# Fitting a minibinder to a carboxymuconolactone decarboxylase-like protein

How do you grip a surface where oily side chains sit among exposed backbone groups and charged residues? Covering hydrocarbon is generally favorable, but a polar group stripped of its water needs a new partner. That is the problem posed by our target, a carboxymuconolactone decarboxylase-like domain-containing protein from Nitrososphaerota.

Here is the target: MPFVKEGDESNPEISLLYKEIKDELQIDKIPNILKTTSIDPQIAKWFWDGVKIILLRESSIPRILKESIALVVSNANSCEYCTKAHGMLLQLMGFTEEQIIDLKGNFKSFSDKEKAVLNYALKINDSANKIISDDHKILKYFGYDDKQVVEITAVVAAFNWANIIADALGTEIENPDC

And here is the starting 65-residue minibinder: SKRKEIFELMDQVRKKMRAHIEDGLFDYSKRGKDAVRAVAQVFYFFIVGSDDDVVIDLLRSILAQ

A model of the two together, with the target as the first chain:
Amino acid sequence: MPFVKEGDESNPEISLLYKEIKDELQIDKIPNILKTTSIDPQIAKWFWDGVKIILLRESSIPRILKESIALVVSNANSCEYCTKAHGMLLQLMGFTEEQIIDLKGNFKSFSDKEKAVLNYALKINDSANKIISDDHKILKYFGYDDKQVVEITAVVAAFNWANIIADALGTEIENPDC
Amino acid sequence: SKRKEIFELMDQVRKKMRAHIEDGLFDYSKRGKDAVRAVAQVFYFFIVGSDDDVVIDLLRSILAQ
């Protein structure tokens, strides 16, 4: 059980939100992270809307890169819930165990373009206030335009939000033995 | 058991998906994009504790494509 009570589905705002999530993901149960804040339906709705825009939407940043950034950030923040979820998904998407280890380490097996994004994600996750124009010049050198950089930055911010929610509110891992 | 079958099918899906990402994180075809979406759906069914038979059927559907 999380450290806080979740919303009751007898509340129409909660039942409508849960139906929207099930319909979009085409699943029969709600991931725990999406229920943990539901005692406040507006906070839960805001988080779900963020998940749709930043993670699920087809955009100029491919889904696999978004999931890779999620793993990198979650590992750096020691969020067990998010690290486990995104690591498992990336393996199912074709990543080897060695690639997952590299995403938690120094990105050894990744291209220079991939490393540039992953190192940018780590830097903003650690100290966003220390970003300078040269950091952006590196990303532009590898062909990332401003819209892509905004999306990458938003992915890092969204997973900090998710990491804090999961850890501070005690979101339980659905399948701990996996 | 059904759990062992799920993990065996997941390993087969992982190997099939590898071809879609072999050229890097950014450059996969429309077929690769469709496969990523299908894999993400199976993952969501699995992580939320859906019936093992549903997860097995979805994994087999991906492998049959």
């Amino acid at each position: 059980m999380p450290f806080v009570k979740e919303g009751d589905e007898s509340n129409p705002e909660i039942s409508l939100l849960y139906k929207e999530i099930k319909d979009e993901l085409q699943i029969d149960k709600i991931p725990n992270i999406l229920k943990t804040t539901s005692i406040d339906p507006q906070i839960a709705k805001w988080f779900w809307d963020g998940v749709k825009i930043i993670l699920l939407r087809e955009s100029s940043i491919p889904r696999i890169l978004k999931e890779s950034i999620a793993l990198v950030v979650s590992n750096a923040n020691s969020c067990e819930y998010c690290t486990k979820a995104h690591g498992m998904l990336l393996q199912l998407m074709g990543f080897t165990e060695e690639q997952i280890i590299d995403l938690k380490g120094n990105f050894k097996s990744f291209s220079d373009k991939e490393k540039a994004v992953l190192n940018y994600a780590l830097k903003i996750n650690d100290s966003a206030n220390k970003i300078i124009s040269d950091d952006h010049k590196i990303l532009k050198y590898f062909g990332y335009d401003d819209k892509q950089v905004v999306e990458i930055t938003a992915v890092v911010a969204a997973f900090n939000w998710a990491n804090i929610i999961a850890d501070a509110l005690g979101t339980e891992i659905e399948n701990p033995d996996c | 058991s059904k759990r062992k079958e799920i993990f065996e099918l997941m390993d087969q899906v992982r190997k099939k998906m590898r071809a879609h990402i072999e050229d890097g994180l950014f450059d996969y075809s429309k077929r690769g994009k469709d496969a990523v979406r299908a894999v993400a759906q199976v993952f969501y069914f699995f992580i939320v504790g859906s019936d093992d038979d549903v997860v097995i059927d979805l994994l087999r559907s991906i492998l049959a494509q």

The binder meets the site with two helices and the loop between them. Each candidate is made from the incumbent, the best design so far, and compared with it. Every structure and outcome here is computed, not measured.

## 1. M10F, F26N and F43W

We begin with M10F, F26N and F43W, and predicted affinity falls. In the binder's loop, Phe26 lies against target Pro62, Leu65, Lys113 and Tyr144; asparagine offers only a hydrogen bond to that tyrosine. Binder Phe10 still meets target Leu92, and the new tryptophan adds target His86 and a hydrogen bond to the Ala85 backbone. Lost loop packing may outweigh those gains, but we cannot separate the substitutions.

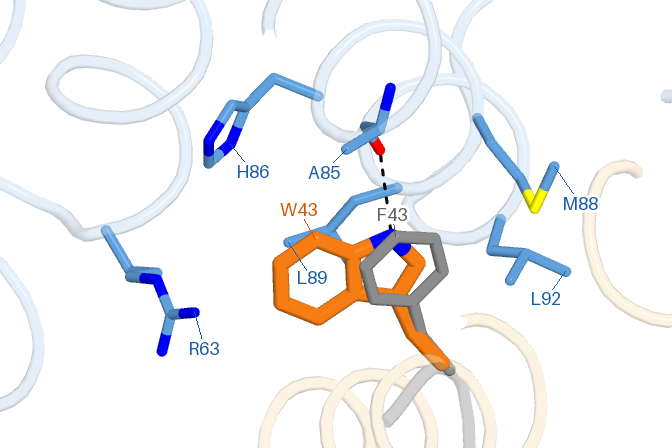
F43W, with the old side chain gray, the new one orange, and target residues including Ala85, Met88 and Leu89 blue. Only one of the repeated predictions is pictured each time, with dashes for its possible hydrogen bonds; only those that persist from model to model count as bonds in the text.

## 2. V13K, R14E and I21L

With V13K, R14E and I21L, the candidate ranks far lower. Originally, binder Val13 touches target Leu92, binder Arg14 meets target Gln91 and Gly94, and binder Ile21 reaches target Ile64, Gly94 and Phe95. The candidate cannot be placed reliably, so a penalty for putting charge beside leucine remains a guess.

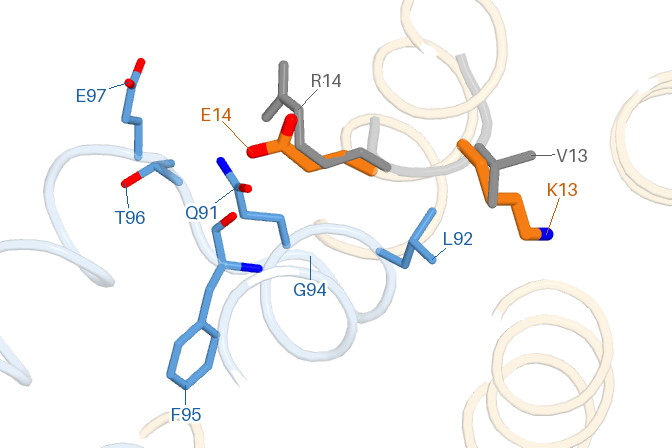
R14E and V13K near target Gln91, Leu92 and Gly94.

## 3. I21Y and F26I

Together, I21Y and F26I are predicted to destabilize the complex. Tyrosine keeps target Ile64 but trades Gly94 and Phe95 for Met93. Isoleucine gives up the old ring's partners and touches only target Glu114. Either loop change could be responsible.

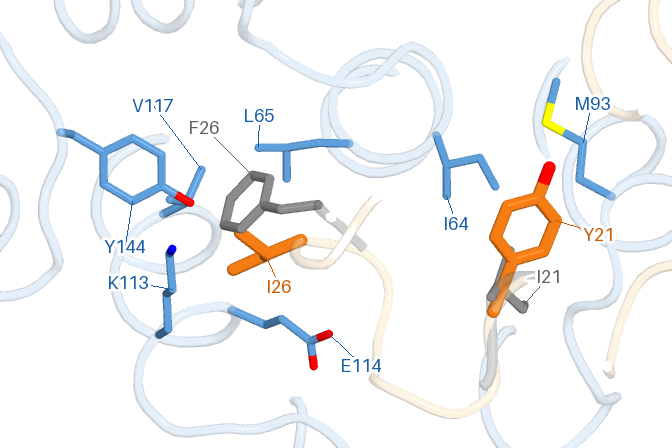
F26I and I21Y near target Ile64, Leu65, Met93 and Glu114.

## 4. Q41R

Q41R, in the second helix, leaves predicted binding essentially unchanged. Glutamine only grazes target Leu25 and Gln26, whereas arginine rests against Gln26 and hydrogen-bonds to its backbone. Meanwhile, binder Ile47 loses its backbone hydrogen bond to target Asn175, perhaps cancelling the gain. The starting design remains our incumbent.

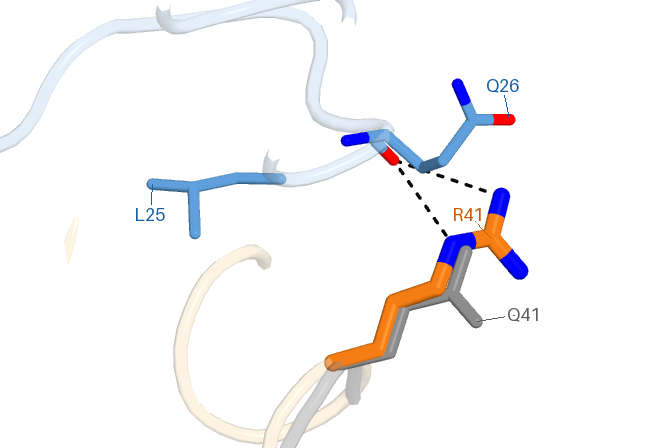
Q41R beside target Leu25 and Gln26.

## 5. F45N

Now take F45N: predicted affinity rises. The second-helix phenylalanine leans on target Gln26 and Ile27, which asparagine scarcely reaches, while binder Val48 gains contact with target Ile27. Perhaps removing the ring lets the helix end settle better, though the contacts alone do not establish that. This candidate becomes the incumbent.

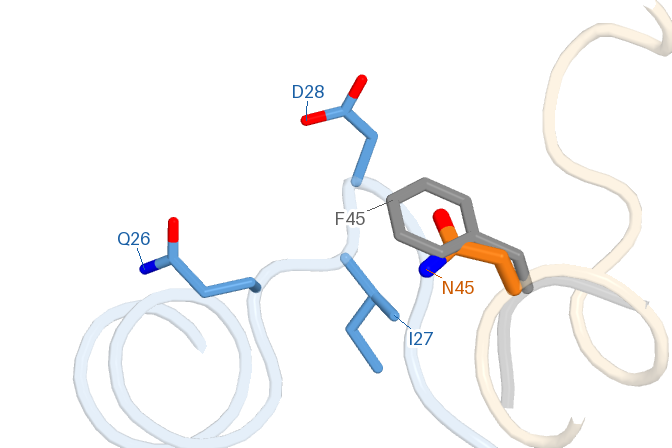
F45N beside target Gln26, Ile27 and Asp28.

## 6. V36I and Q41R

Pairing V36I with Q41R gives about the same rank, so neither is kept. On the second helix, isoleucine retains target Arg63 and Met93 but loses Ile64. In this incumbent, binder Gln41 hydrogen-bonds to the backbone of target Leu25 and Gln26; arginine replaces those bonds with simple contact to Gln26.

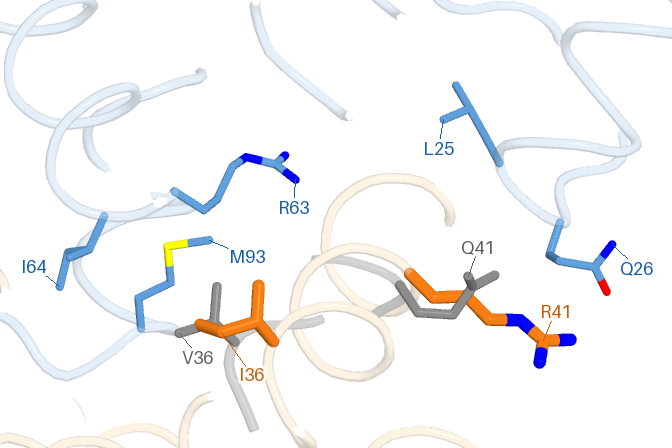
V36I and Q41R with target Leu25, Gln26, Arg63, Ile64 and Met93.

## 7. R18H, A40V and F46L

After R18H, A40V and F46L, predicted binding holds steady. Histidine adds a hydrogen bond to the backbone of target Gly94, and valine reaches target Arg63 as binder Val36 loses it. Leucine preserves the ring's contact with target Met88 and makes a backbone hydrogen bond to Asn175. Extra contacts need not mean a better design, and the incumbent stays.

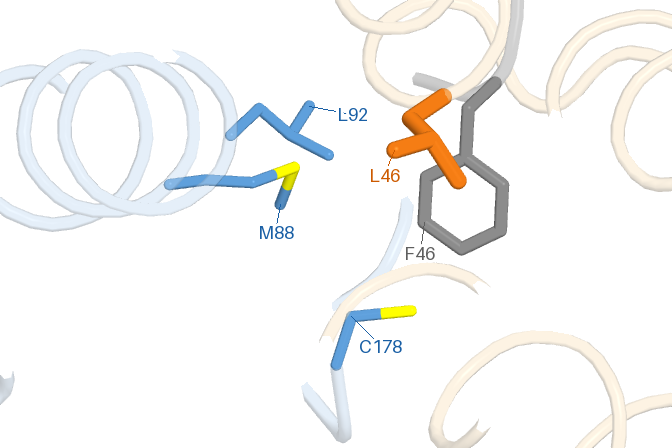
F46L near target Met88, Leu92 and Cys178.

## 8. Q41R

What about Q41R alone, now that F45N is in place? It ranks about level and is set aside. Arginine again exchanges hydrogen bonds to the target's Leu25 and Gln26 backbone for packing against Gln26, apparently an even trade.

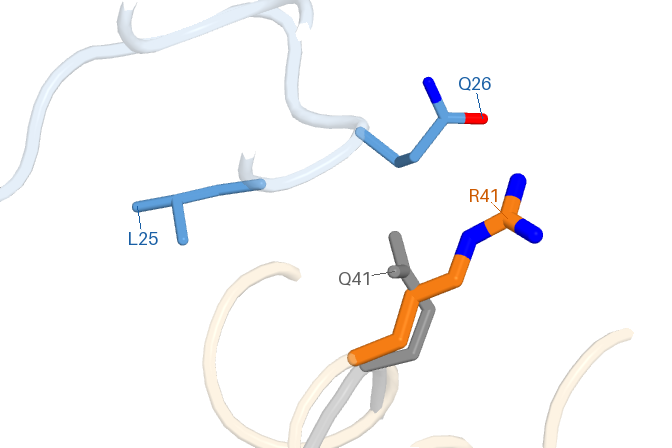
Q41R with target Leu25 and Gln26.

## 9. M10H and F26I

With M10H and F26I, predicted binding is reduced. Histidine keeps methionine's contact with target Leu92. Binder Phe26 now nestles among target Ile64, Leu65, Ser68, Phe110 and Glu114, while isoleucine reaches only Lys113 and Glu114. A shorter, branched side chain plausibly fills this largely nonpolar patch less well, although histidine may share the blame.

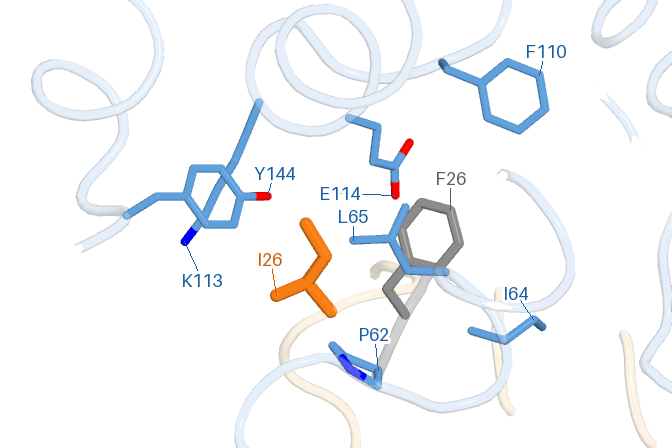
F26I near target Ile64, Leu65, Phe110, Lys113 and Glu114.

## 10. L25Y, Q41L and N45W

Combine L25Y, Q41L and N45W, and predicted affinity falls sharply. In the loop, tyrosine keeps target Phe95 and Phe110 and hydrogen-bonds to Gln99. Binder Leu41 cannot make glutamine's side-chain hydrogen bonds. Tryptophan engages target Gln26, Ile27 and Asp28, restoring bulk where removing it has helped. That is one suspect, but the contacts do not explain so large a drop.

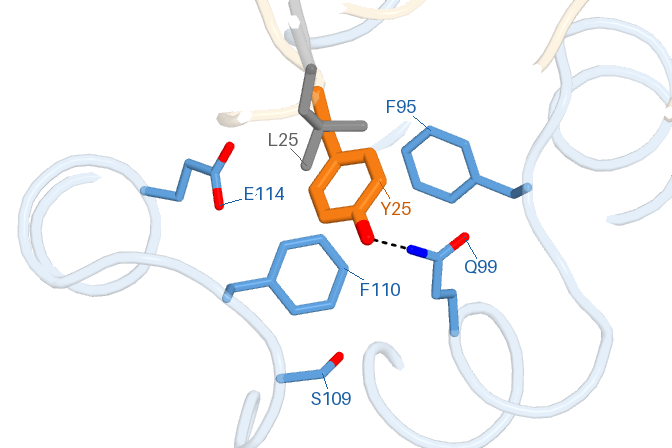
L25Y near target Phe95, Gln99, Phe110 and Glu114.

## 11. F26L, F43M and V48T

The candidate carrying F26L, F43M and V48T ranks lower. Each new side chain covers less of the target: leucine keeps only Leu65 and Glu114, methionine holds Met88 and Leu89 but loses Ala85, and threonine loses Ile27. Thinner nonpolar packing is a reasonable explanation, though we cannot assign it to one position.

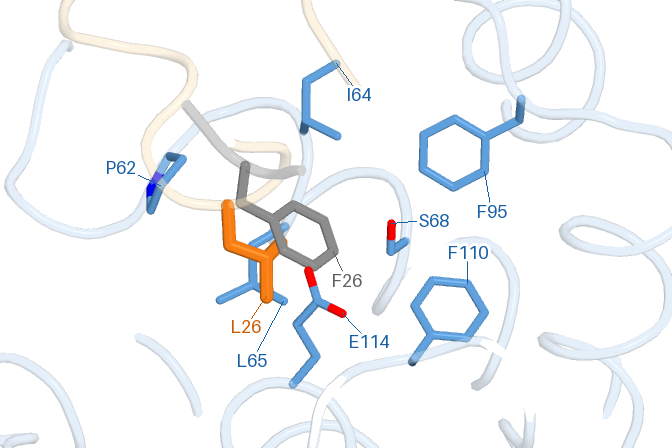
F26L near target Ile64, Leu65, Ser68, Phe110 and Glu114.

## 12. R14Q and L25I

R14Q and L25I make little difference to predicted affinity. Glutamine keeps target Gln91 and adds hydrogen bonds to the Gly94 and Phe95 backbone, which may merely replace bonds to water. Isoleucine reproduces leucine's contacts with target Phe95, Phe110 and Glu114. Neither substitution goes forward.

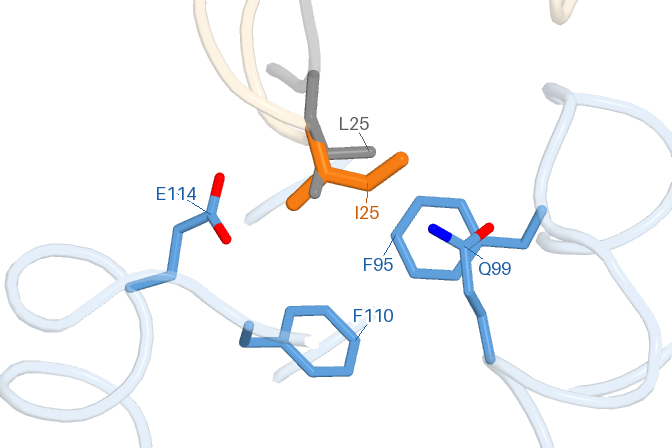
L25I beside target Phe95, Phe110 and Glu114.

## 13. I21L, F26Y and V39L

As a group, I21L, F26Y and V39L are predicted to destabilize the complex. Both leucines keep their predecessors' target partners. Tyrosine, however, retains only target Ile64 and hydrogen-bonds to the Met93 backbone. Its hydroxyl may draw the ring away from the nonpolar patch, though this substitution is not tested alone. Our incumbent still carries just F45N.

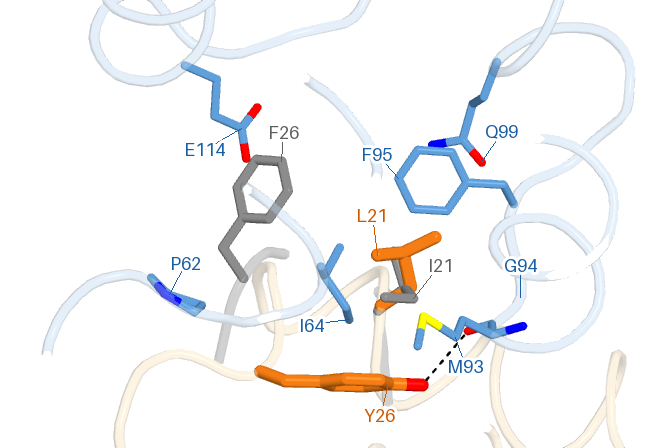
F26Y and I21L near target Ile64, Met93, Gly94 and Phe95.

## 14. I21F and I47M

With I21F and I47M, predicted binding is improved. Phenylalanine keeps target Gly94 and Phe95 and extends to Ile64. Near the end of the second helix, binder Ile47 hardly engages the target, whereas methionine reaches target Pro31 and Glu174 and makes a backbone hydrogen bond to Asn175. Greater reach may help at either position, and both substitutions enter the incumbent.

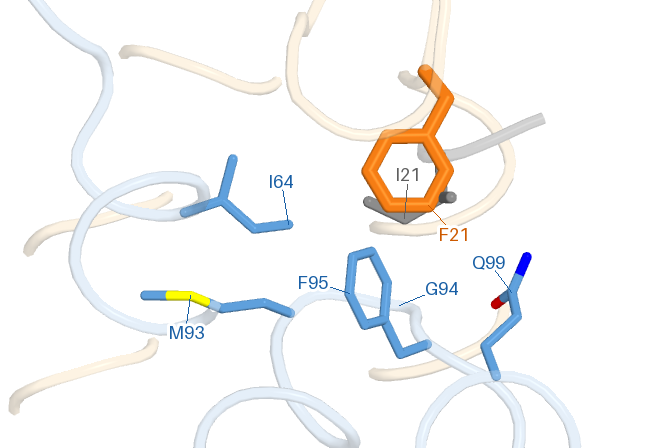
I21F beside target Ile64, Gly94 and Phe95.

## 15. F21N

Make F21N alone, and the design ranks lower. The ring spans target Ile64, Gly94 and Phe95; asparagine merely brushes Gly94. Binder Phe26 also loses target Phe95. This isolated substitution suggests that nonpolar bulk here supports the loop's fit, so we keep phenylalanine.

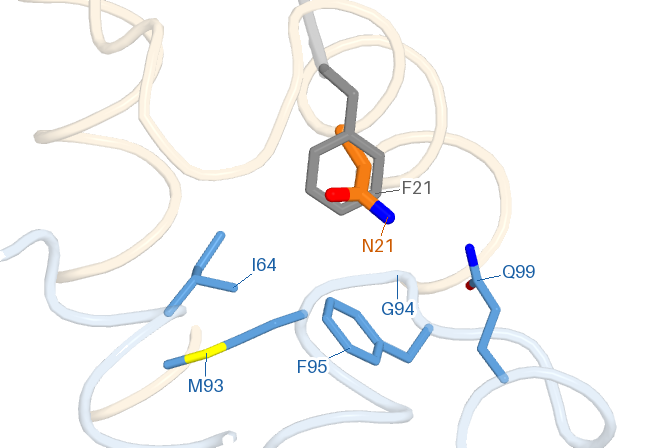
F21N beside target Ile64, Gly94 and Phe95.

## 16. R18Q, D27N and Y44L

Together, R18Q, D27N and Y44L are predicted to stabilize the complex. Binder Tyr44 touches target Leu25 and hydrogen-bonds to Arg63; leucine gives up that bond and lies against target Leu25, Ile27 and Pro31. Glutamine stays on target Gly94 without arginine's hydrogen bond, and asparagine skims target Ile64 where aspartate has no steady partner. Elsewhere, binder Arg3 gains a salt bridge to target Asp177. The better nonpolar match is an attractive explanation, but no substitution earns the credit alone. All three are kept.

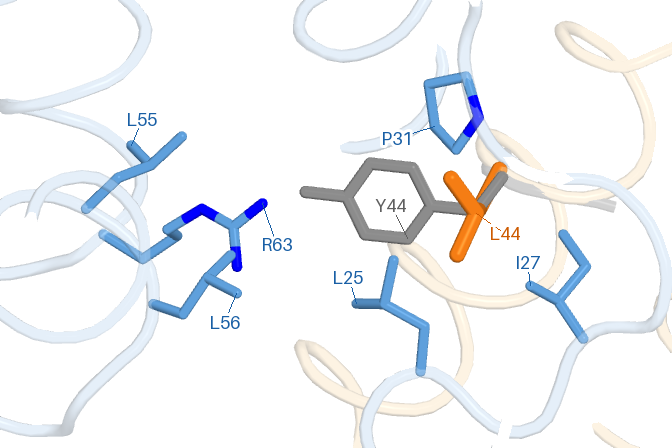
Y44L near target Leu25, Ile27, Pro31 and Arg63.

## What this target asks of a binder

The best design carries R18Q, I21F, D27N, Y44L, F45N and I47M. It ranks far higher than the start, and its interface is predicted with confidence.

Here is its sequence: SKRKEIFELMDQVRKKMQAHFEDGLFNYSKRGKDAVRAVAQVFLNFMVGSDDDVVIDLLRSILAQ

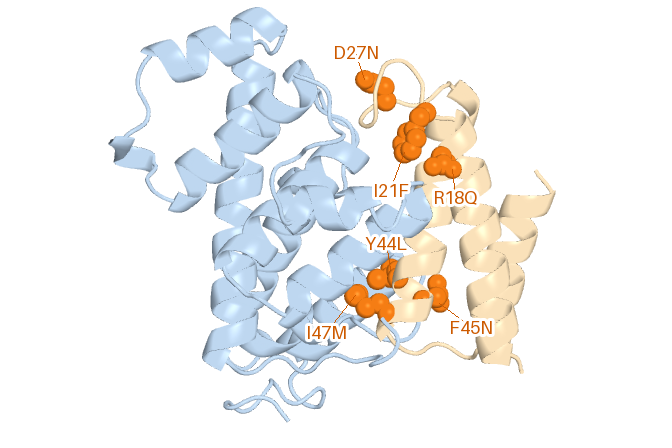
The final complex, with the target pale blue, the binder pale orange, and side chains that differ from the start as orange spheres.

In the binder's loop, the predictions favor nonpolar side chains: Phe21 across target Ile64, Gly94 and Phe95, leucine or isoleucine at binder position 25, and binder Phe26 against target Leu65, Phe95 and Phe110. Every candidate replacing that last ring ranks lower, although each also carries other substitutions.

Along the helices, the favored design covers the target's stretch from Ala85 to Met93 with binder Met10, Met17, Val39 and Phe43. Binder Leu44, Met47 and Val48 gather around target Pro31, while the nearby binder backbone hydrogen-bonds to target Lys29 and Asn175. Binder position 41 accepts glutamine or arginine, and position 45 does better with small, polar asparagine than with phenylalanine.

The predictions argue against asparagine at binder position 21, large rings at 45 and, more tentatively, charge changes at 13 and 14. Above all, they favor keeping the target's nonpolar patches covered over trading that coverage for another hydrogen bond.